# Fitting a minibinder to the helical face of Gsr3887

The binder in this study covered a helical surface of Gsr3887, a protein from Gloeobacter violaceus. Leucine, valine and alanine side chains formed a greasy patch there, bordered by aspartates and glutamates. The binder was an arginine-rich, 84-residue miniprotein that presented mainly its first and third helices to this surface.

Target sequence: MTVNVAPIAEEDQSPQPVWVGPFAAARHLGYACARSMERLRPRMPEGICWVKLNSRTVRYNLDALELWAECQGSPDVWAAAVEELRAQRAARVGVL

Starting binder: SRDRRRRIRRLLLSAFREFKRFVERARGNRSEVERLKEQMKRQIRRLFERHRSRRSSRRIRLLARIILKMMETMLEELLSQRRS

A model of the two together, with the target as the first chain:
């Protein structure tokens, strides 16, 4: 059996990305303080890893954060991951 | 299970680095590159069969899909280099 690269070879209980606040994001990455996320945001693409809902509220995509953290030494893999995340986001919007 | 997912992701990234190095050494030997790609696909399939939790495997599946797409792209680039 091959890993299927076509849309959805697997059923997932949460097909939507999990968007969380700074505290949950920091704990997911292993940081003790949510303020660490403020220092990390400029190093991550807005819209992919995080979004501002308003001037005070930020949400993070856990799947993207994990890929970002794991791919620090593999920038080609990270660039491809960004493209895949953008494609998944566009496909979900198109299926309404 | 977080440490296990991290270990699997590192194995996938390490295997892909080895694939890239092999492609550089193979230089135009498409059949050998295709054999290695199929070997990696089988290894990835075996990893998924051992990790059946749908939630814990979602991120591993995403990374594996990305790597497979990159391997296909590298094969296409290898073929293009032969034509030029």
């Amino acid at each position: 059996m091959t890993v299927n690269v076509a849309p959805i070879a697997e059923e997932d209980q949460s097909p939507q990305p999990v968007w969380v606040g700074p505290f949950a994001a920091a704990r997911h990455l292993g940081y003790a303080c949510a303020r660490s996320m403020e220092r990390l945001r400029p190093r991550m693409p807005e819209g992919i890893c995080w979004v501002k809902l308003n001037s005070r509220t930020v949400r993070y995509n856990l799947d993207a954060l994990e890929l970002w953290a794991e791919c620090q030494g593999s920038p080609d893999v990270w660039a491809a991951a960004v493209e895949e995340l953008r494609a998944q986001r566009a496909a979900r919007v198109g299926v309404l | 299970s977080r440490d296990r997912r991290r270990r699997i992701r590192r194995l996938l990234l390490s295997a892909f680095r080895e694939f890239k190095r092999f492609v550089e050494r193979a230089r135009g030997n498409r059949s050998e590159v295709e054999r290695l790609k199929e070997q990696m696909k089988r290894q990835i399939r075996r990893l998924f069969e051992r990790h059946r939790s749908r939630r814990s495997s979602r991120r591993i599946r995403l990374l594996a899909r990305i790597i497979l797409k990159m391997m296909e792209t590298m094969l296409e680039e290898l073929l293009s280099q032969r034509r030029s």

All structures and effects described here are model-based predictions, and none was checked by experiment. Each mutant was made from the best design so far, called the reference, and compared with it. The starting binder was the first reference.

## The acidic rim and the greasy patch

The mutant Arg9→Lys/Leu62→Lys was predicted to diminish binding sharply. In the reference, the binder's Arg9, on helix 1, had formed salt bridges with the target's Glu66 and Glu70, while Leu62, on helix 3, rested against the target's Leu67. The mutant could not be docked with confidence. Lysine kept the charge at position 9 but introduced one at a hydrophobic contact at 62, a plausible cost, although the two effects could not be separated.

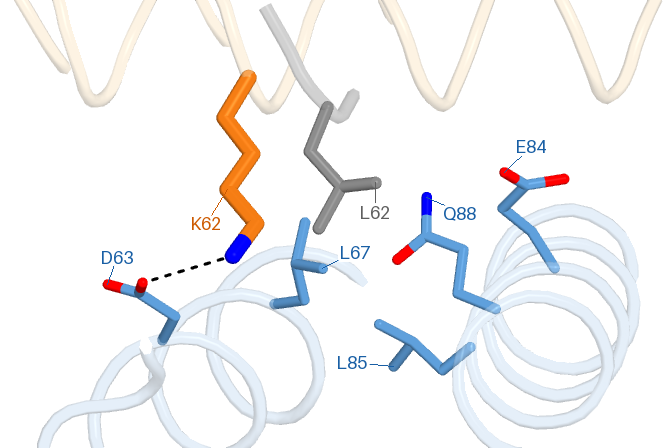
Leu62→Lys near target Asp63, Leu67, Glu84, Leu85 and Gln88, with the old side chain in gray, the new one in orange and target residues in blue. Throughout, dashed lines are the polar contacts of just the one model drawn; the discussion ignores those that don't recur across predictions.

Lys41→Gln left predicted binding about the same. Neither side chain at this helix 2 position made lasting contact with the target. The binder shifted, bringing its Arg58 near the like-charged Arg92 of the target, and the replacement was not kept.

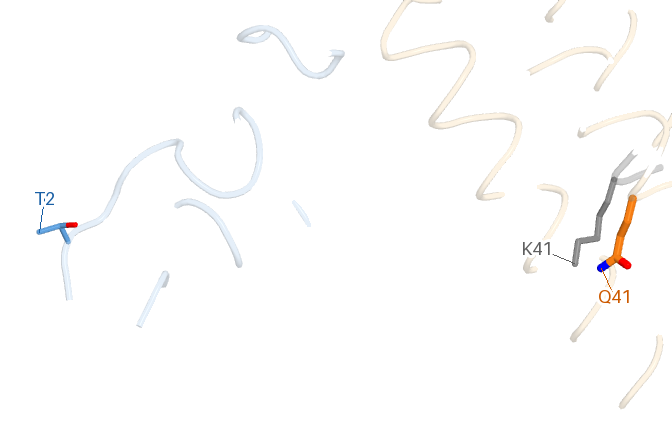
Lys41→Gln, shown with target Thr2.

With Lys20→Arg/Met70→Trp, computed binding fell steeply. The binder's Lys20 had paired with the target's Asp76, and Met70 had lain across Asp76, Val77 and Ala80. No reliable complex emerged for the mutant. Since arginine can also pair with aspartate, the likelier culprit was the rigid tryptophan ring standing in for a slender, flexible methionine.

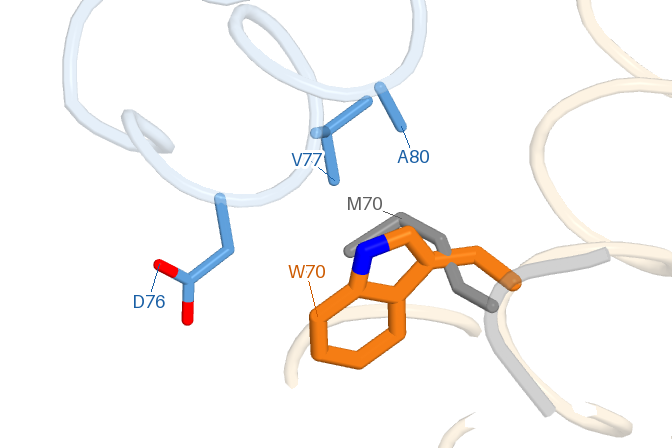
Met70→Trp beside target Asp76, Val77 and Ala80.

Ile66→Lys, on its own, was predicted to diminish binding greatly. The isoleucine had sat against the target's Ala80, Ala81 and Glu84, and the lysine version had no convincing placement. A nearby glutamate might seem to invite a positive charge, but the two alanines offer only nonpolar surface. Covering them apparently mattered more than a possible salt bridge.

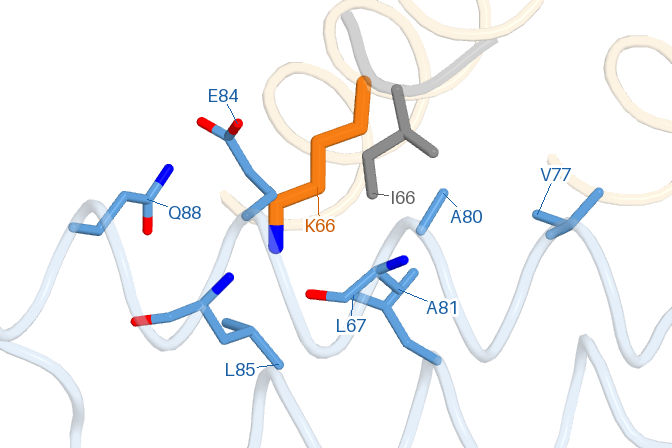
Ile66→Lys laid onto the earlier design's pose, near target Val77, Ala80, Ala81 and Glu84.

## Helix 2 and the start of helix 3

Arg52→Ala was predicted to boost binding, and this mutant became the reference. Position 52, in helix 2, had no stable contact with the target before or after. The binder settled a little differently, with its Arg58 now against the target's Pro17, but the contacts offered no clear explanation for the gain.

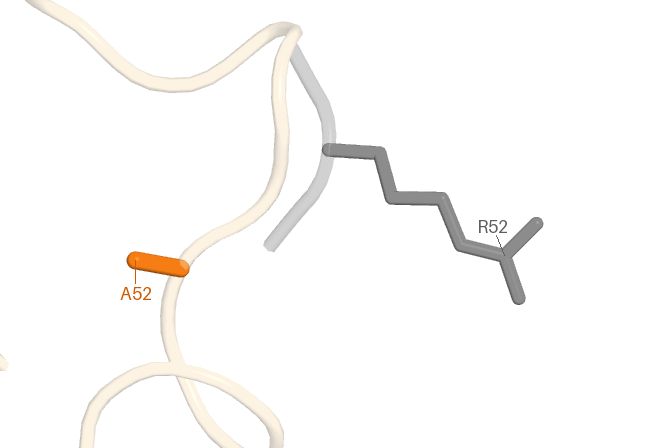
Arg52→Ala with the old binder laid onto the new pose and no target residue close enough to be drawn.

Arg58→Pro/Leu62→Phe brought a boost in predicted binding, and both replacements were carried forward. Arg58 had hydrogen-bonded to the backbone of the target's Ser14 and Gln16, leaned on Gln16 and Pro17, and paired with Asp63. Proline gave all this up and only grazed Asp12. Meanwhile, Phe62 extended leucine's contact with the target's Leu67 to Ala81, Glu84 and Leu85.

As the binder moved, its Arg2 and Arg6 came to rest on the target's His28 and Glu70, respectively, and its Arg59 let go of Glu66. The ring's wider hydrophobic coverage was an attractive explanation for the gain, but proline can also suit the start of a helix, and neither was tried alone.

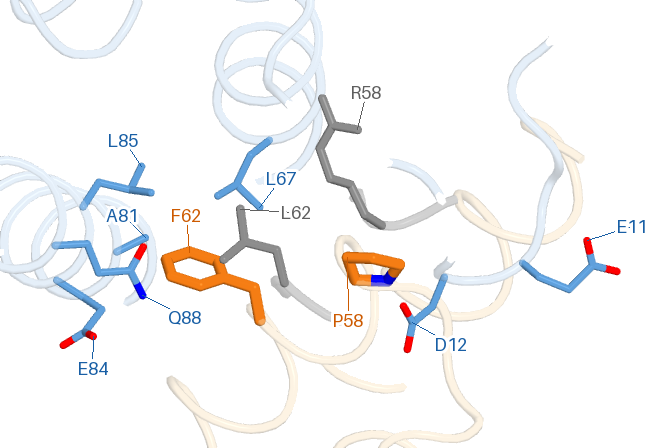
Arg58→Pro/Leu62→Phe with target Glu11, Asp12, Leu67, Ala81, Glu84, Leu85 and Gln88.

## Around the target's Val77

Ile66→Val/Met70→Glu diminished predicted binding. Valine retained isoleucine's contacts with the target's Ala80, Ala81 and Glu84. Glutamate, however, lost methionine's packing and put a negative charge close to the target's Asp76, and the binder's Arg6 slipped off Glu70. Repulsion and lost nonpolar contact at binder position 70 seemed the more probable causes.

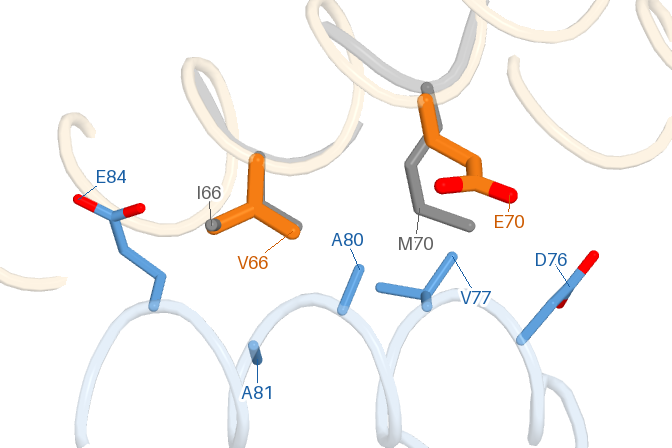
Ile66→Val/Met70→Glu near target Asp76, Val77, Ala80, Ala81 and Glu84, with the old binder laid onto the new pose.

The single replacement Leu13→Tyr was expected to diminish binding substantially. Leucine had touched the target's Val77, and tyrosine reached Ser74 as well, but the binder moved. Its Arg59 gained contact with the target's Glu66 and Leu67, while helix 1 lost three interactions: Arg2 with His28, Arg6 with Glu70, and the salt bridge from Arg9 to Glu66. The larger ring may have pried that helix from its seat.

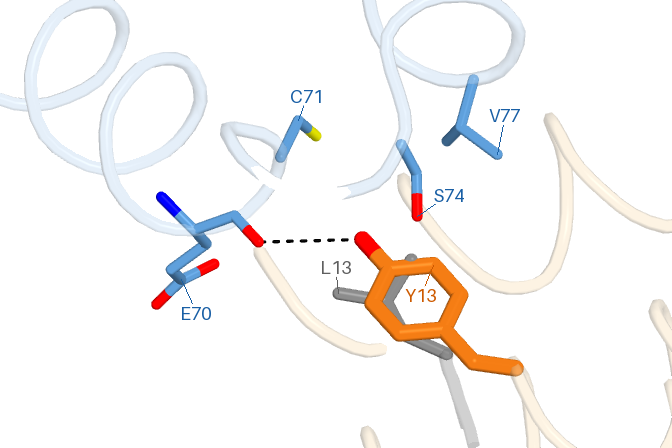
Leu13→Tyr among target Glu70, Cys71, Ser74 and Val77.

For Arg55→Gly/Met70→Glu, the prediction was a large drop in binding. Loop position 55 had no persistent target contact in either form. Of methionine's three partners, glutamate kept only Ala80, and the shifted binder brought its Phe16 against the target's Asp76. Glutamate again looked ill-suited to this spot, though a more flexible, less positive loop could have added to the loss.

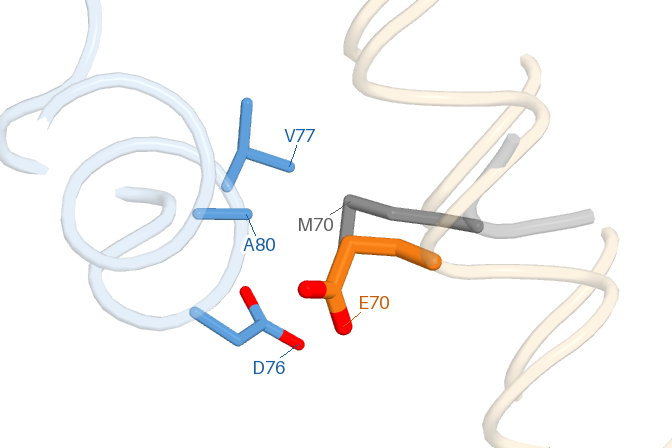
Met70→Glu with target Asp76, Val77 and Ala80.

Modelled binding was heavily diminished by Ser57→Ile/Met70→Phe. Ser57, in the loop, had made no regular contact with the target, whereas Met70 had covered Asp76, Val77 and Ala80. The mutant's position on the target was uncertain. Phenylalanine is hydrophobic, so the result hinted that shape mattered at position 70 too, although the loop replacement could not be ruled out.

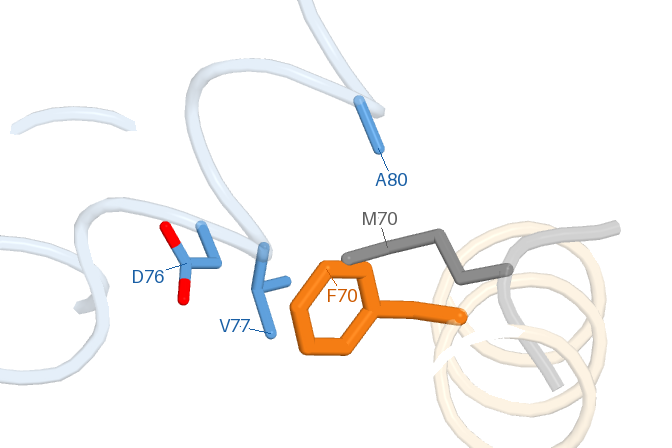
Met70→Phe next to target Asp76, Val77 and Ala80.

## Across the hydrophobic center

Phe16→Leu/Ile66→Thr was predicted to diminish binding markedly. Leucine still met the target's Val77, but threonine held only Ala80, losing Ala81 and Glu84. The binder's Phe62 picked up Gln88, while its Arg5 lost a salt bridge to Glu66 and its Arg6 left Glu70. Threonine resembles valine with a hydroxyl in place of a methyl, and that polarity may have suited the alanine surface poorly.

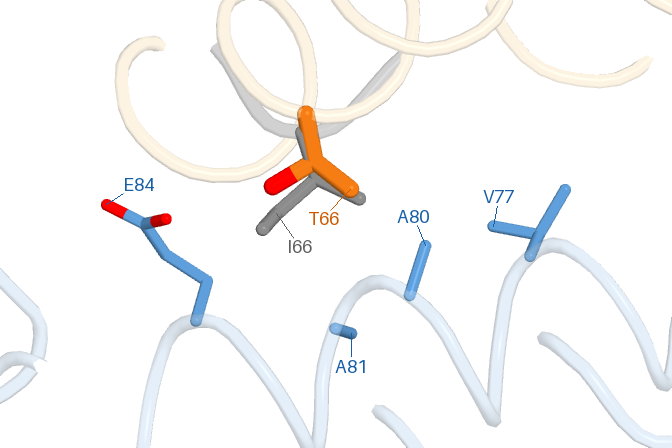
Ile66→Thr near target Val77, Ala80, Ala81 and Glu84, with the old binder laid onto the new pose.

Leu13→Met/Phe62→Asn came out far below the reference in predicted binding. No trustworthy arrangement was found, so the new contacts were unknown. Methionine could in principle have covered the target's Val77 as leucine had. A small, polar asparagine was harder to picture replacing the ring that had spanned Leu67, Ala81, Glu84 and Leu85.

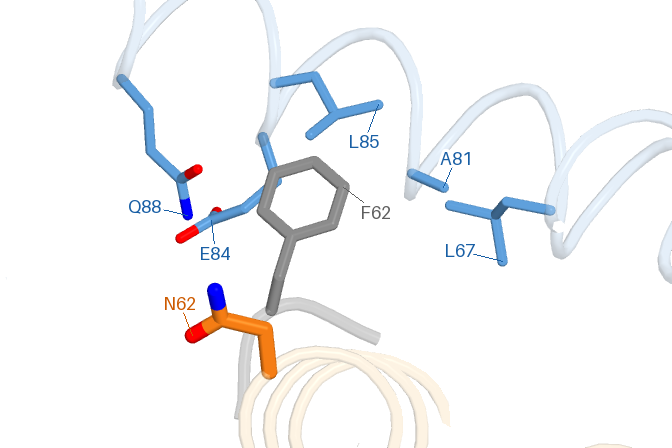
Phe62→Asn with target Leu67, Ala81, Glu84, Leu85 and Gln88.

Phe16→Leu/Phe62→Ala likewise diminished computed binding severely and left the docking unresolved. The pair removed one ring from the target's Val77 and another from the patch around Leu67 and Leu85. Alanine is nonpolar but probably too short to fill the latter site. Leu16 had now appeared in two poor mutants, however, so it may have shared the blame.

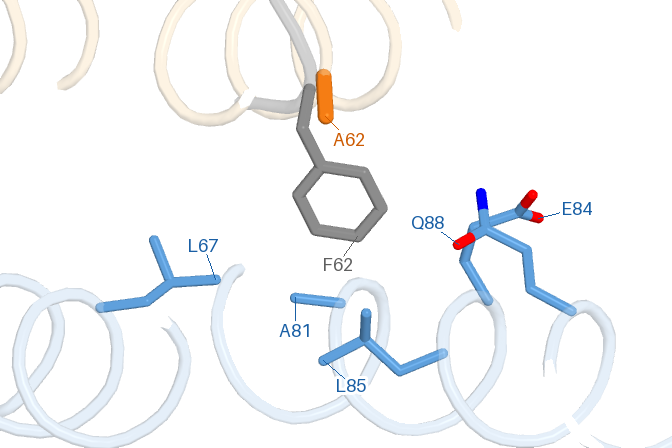
Phe62→Ala laid onto the earlier design's pose, near target Leu67, Ala81, Glu84, Leu85 and Gln88.

Phe16→His/Ile66→Val was predicted to boost binding and took over as the reference. Histidine stayed on the target's Val77, and valine kept Ala80, Ala81 and Glu84, so the unchanged partners did not explain the improvement. Both replacements preserved a general shape, a flat ring and a branched nonpolar group, while trimming its size. Val66's presence here also strengthened the suspicion that glutamate had caused the earlier loss with Ile66→Val/Met70→Glu.

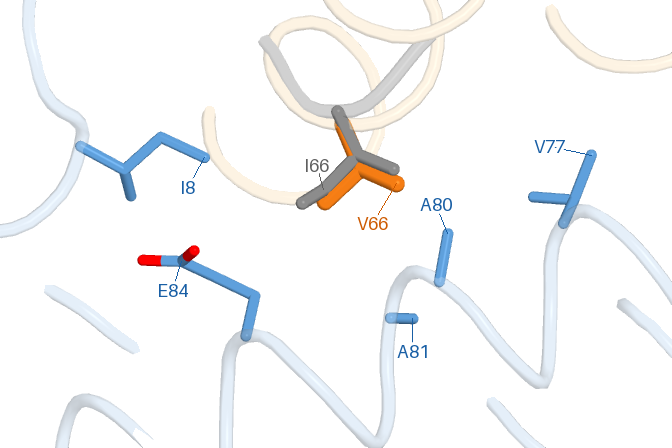
Ile66→Val with target Ile8, Val77, Ala80, Ala81 and Glu84, the old binder laid onto the new pose.

## The edges of the interface

A steep decline in predicted binding followed Arg9→Leu/Met70→Tyr. The binder's Arg9 had paired with the target's Glu66 and lain along Leu67 and Glu70, and leucine could not supply that charge. Tyrosine put another aromatic ring where methionine had met Asp76, Val77 and Ala80. Either change might explain why no dependable complex was obtained.

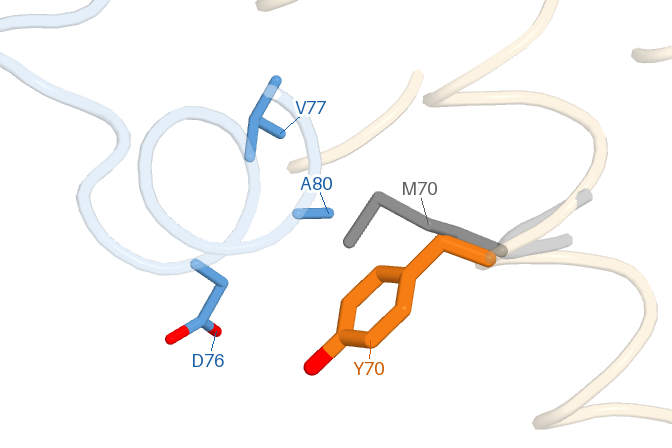
Met70→Tyr alongside target Asp76, Val77 and Ala80.

Ser56→Ile/Met74→Lys was computed to diminish binding considerably. Neither the loop position nor the helix 3 position contacted the target consistently, before or after. The binder shifted, and its Lys69 even gained a salt bridge with the target's Glu84. The contacts did not account for the loss, which may have arisen within the binder's own fold.

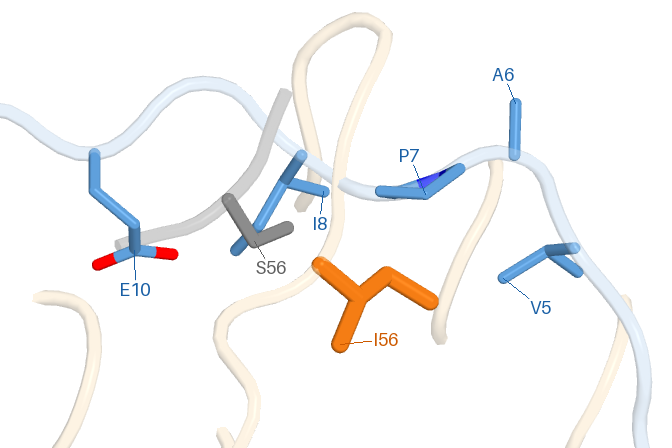
Ser56→Ile near target Val5, Ala6, Pro7, Ile8 and Glu10.

Arg5→Leu/Arg6→His was predicted to diminish binding by a wide margin. Leu5 lost arginine's salt bridge to the target's Glu66 and found no other steady partner. His6 stayed against Glu70 and added a hydrogen bond, and the binder's Leu13 also reached that glutamate as the pose changed. These gains apparently could not offset removing two positive charges from a helix facing acidic residues.

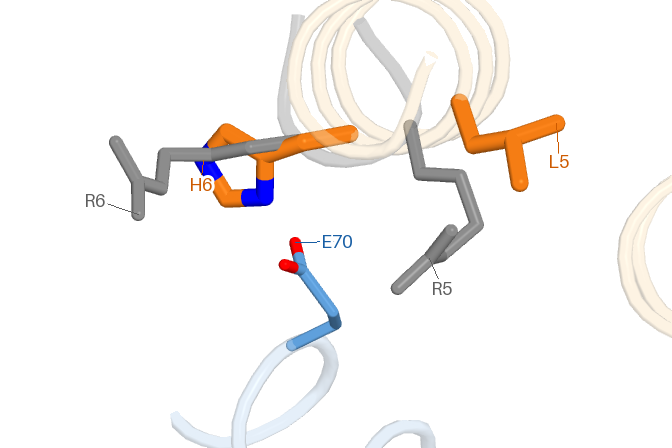
Arg5→Leu/Arg6→His with target Glu70, the old binder laid onto the new pose.

## What this surface asks of a binder

The best design carried Phe16→His/Arg52→Ala/Arg58→Pro/Leu62→Phe/Ile66→Val. Its interface was modelled with confidence, and it was predicted to bind far better than the starting binder.

Final binder: SRDRRRRIRRLLLSAHREFKRFVERARGNRSEVERLKEQMKRQIRRLFERHASRRSSPRIRFLARVILKMMETMLEELLSQRRS

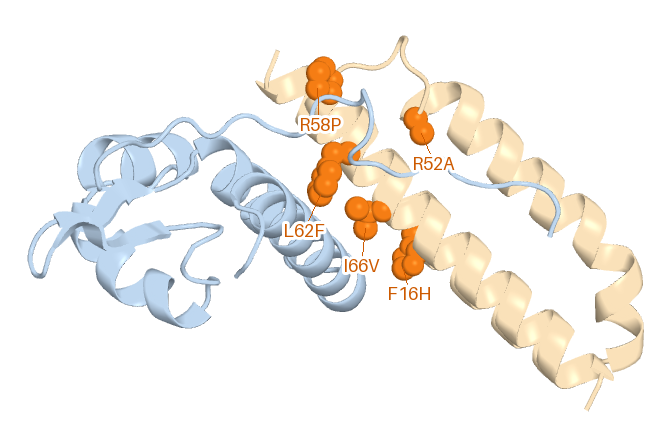
The whole final complex, with the target in pale blue, the binder in pale orange and side chains that differ from the start as orange spheres.

The predictions favored a closely fitted hydrophobic center. On the binder, that meant a large nonpolar side chain at 62, best represented by phenylalanine, between the target's Leu67 and Leu85. It also meant valine or isoleucine at 66 over Ala80 and Ala81, and a flexible methionine at 70. Leu13, Ile67 and a ring at 16 gathered around the target's Val77, while Leu63 helped cover Leu67.

Around this center, the favored design met acid with base. The binder's Arg2, Arg5 and Arg9 converged on the target's Glu66, and its Arg6 lay against Glu70. Binder residues Lys20, Arg54, Arg59 and Arg65 paired with Asp76, Glu11, Asp63 and Asp12, respectively.

The clearest things to avoid were lysine at binder position 66 and tyrosine at 13, each tried alone. Paired replacements argued more tentatively against small or polar residues at 62, threonine at 66, glutamate or aromatic rings at 70, and the removal of helix 1 arginines. Overall, the predictions favored nonpolar side chains sized to the greasy patch, with positive charge kept at its acidic rim.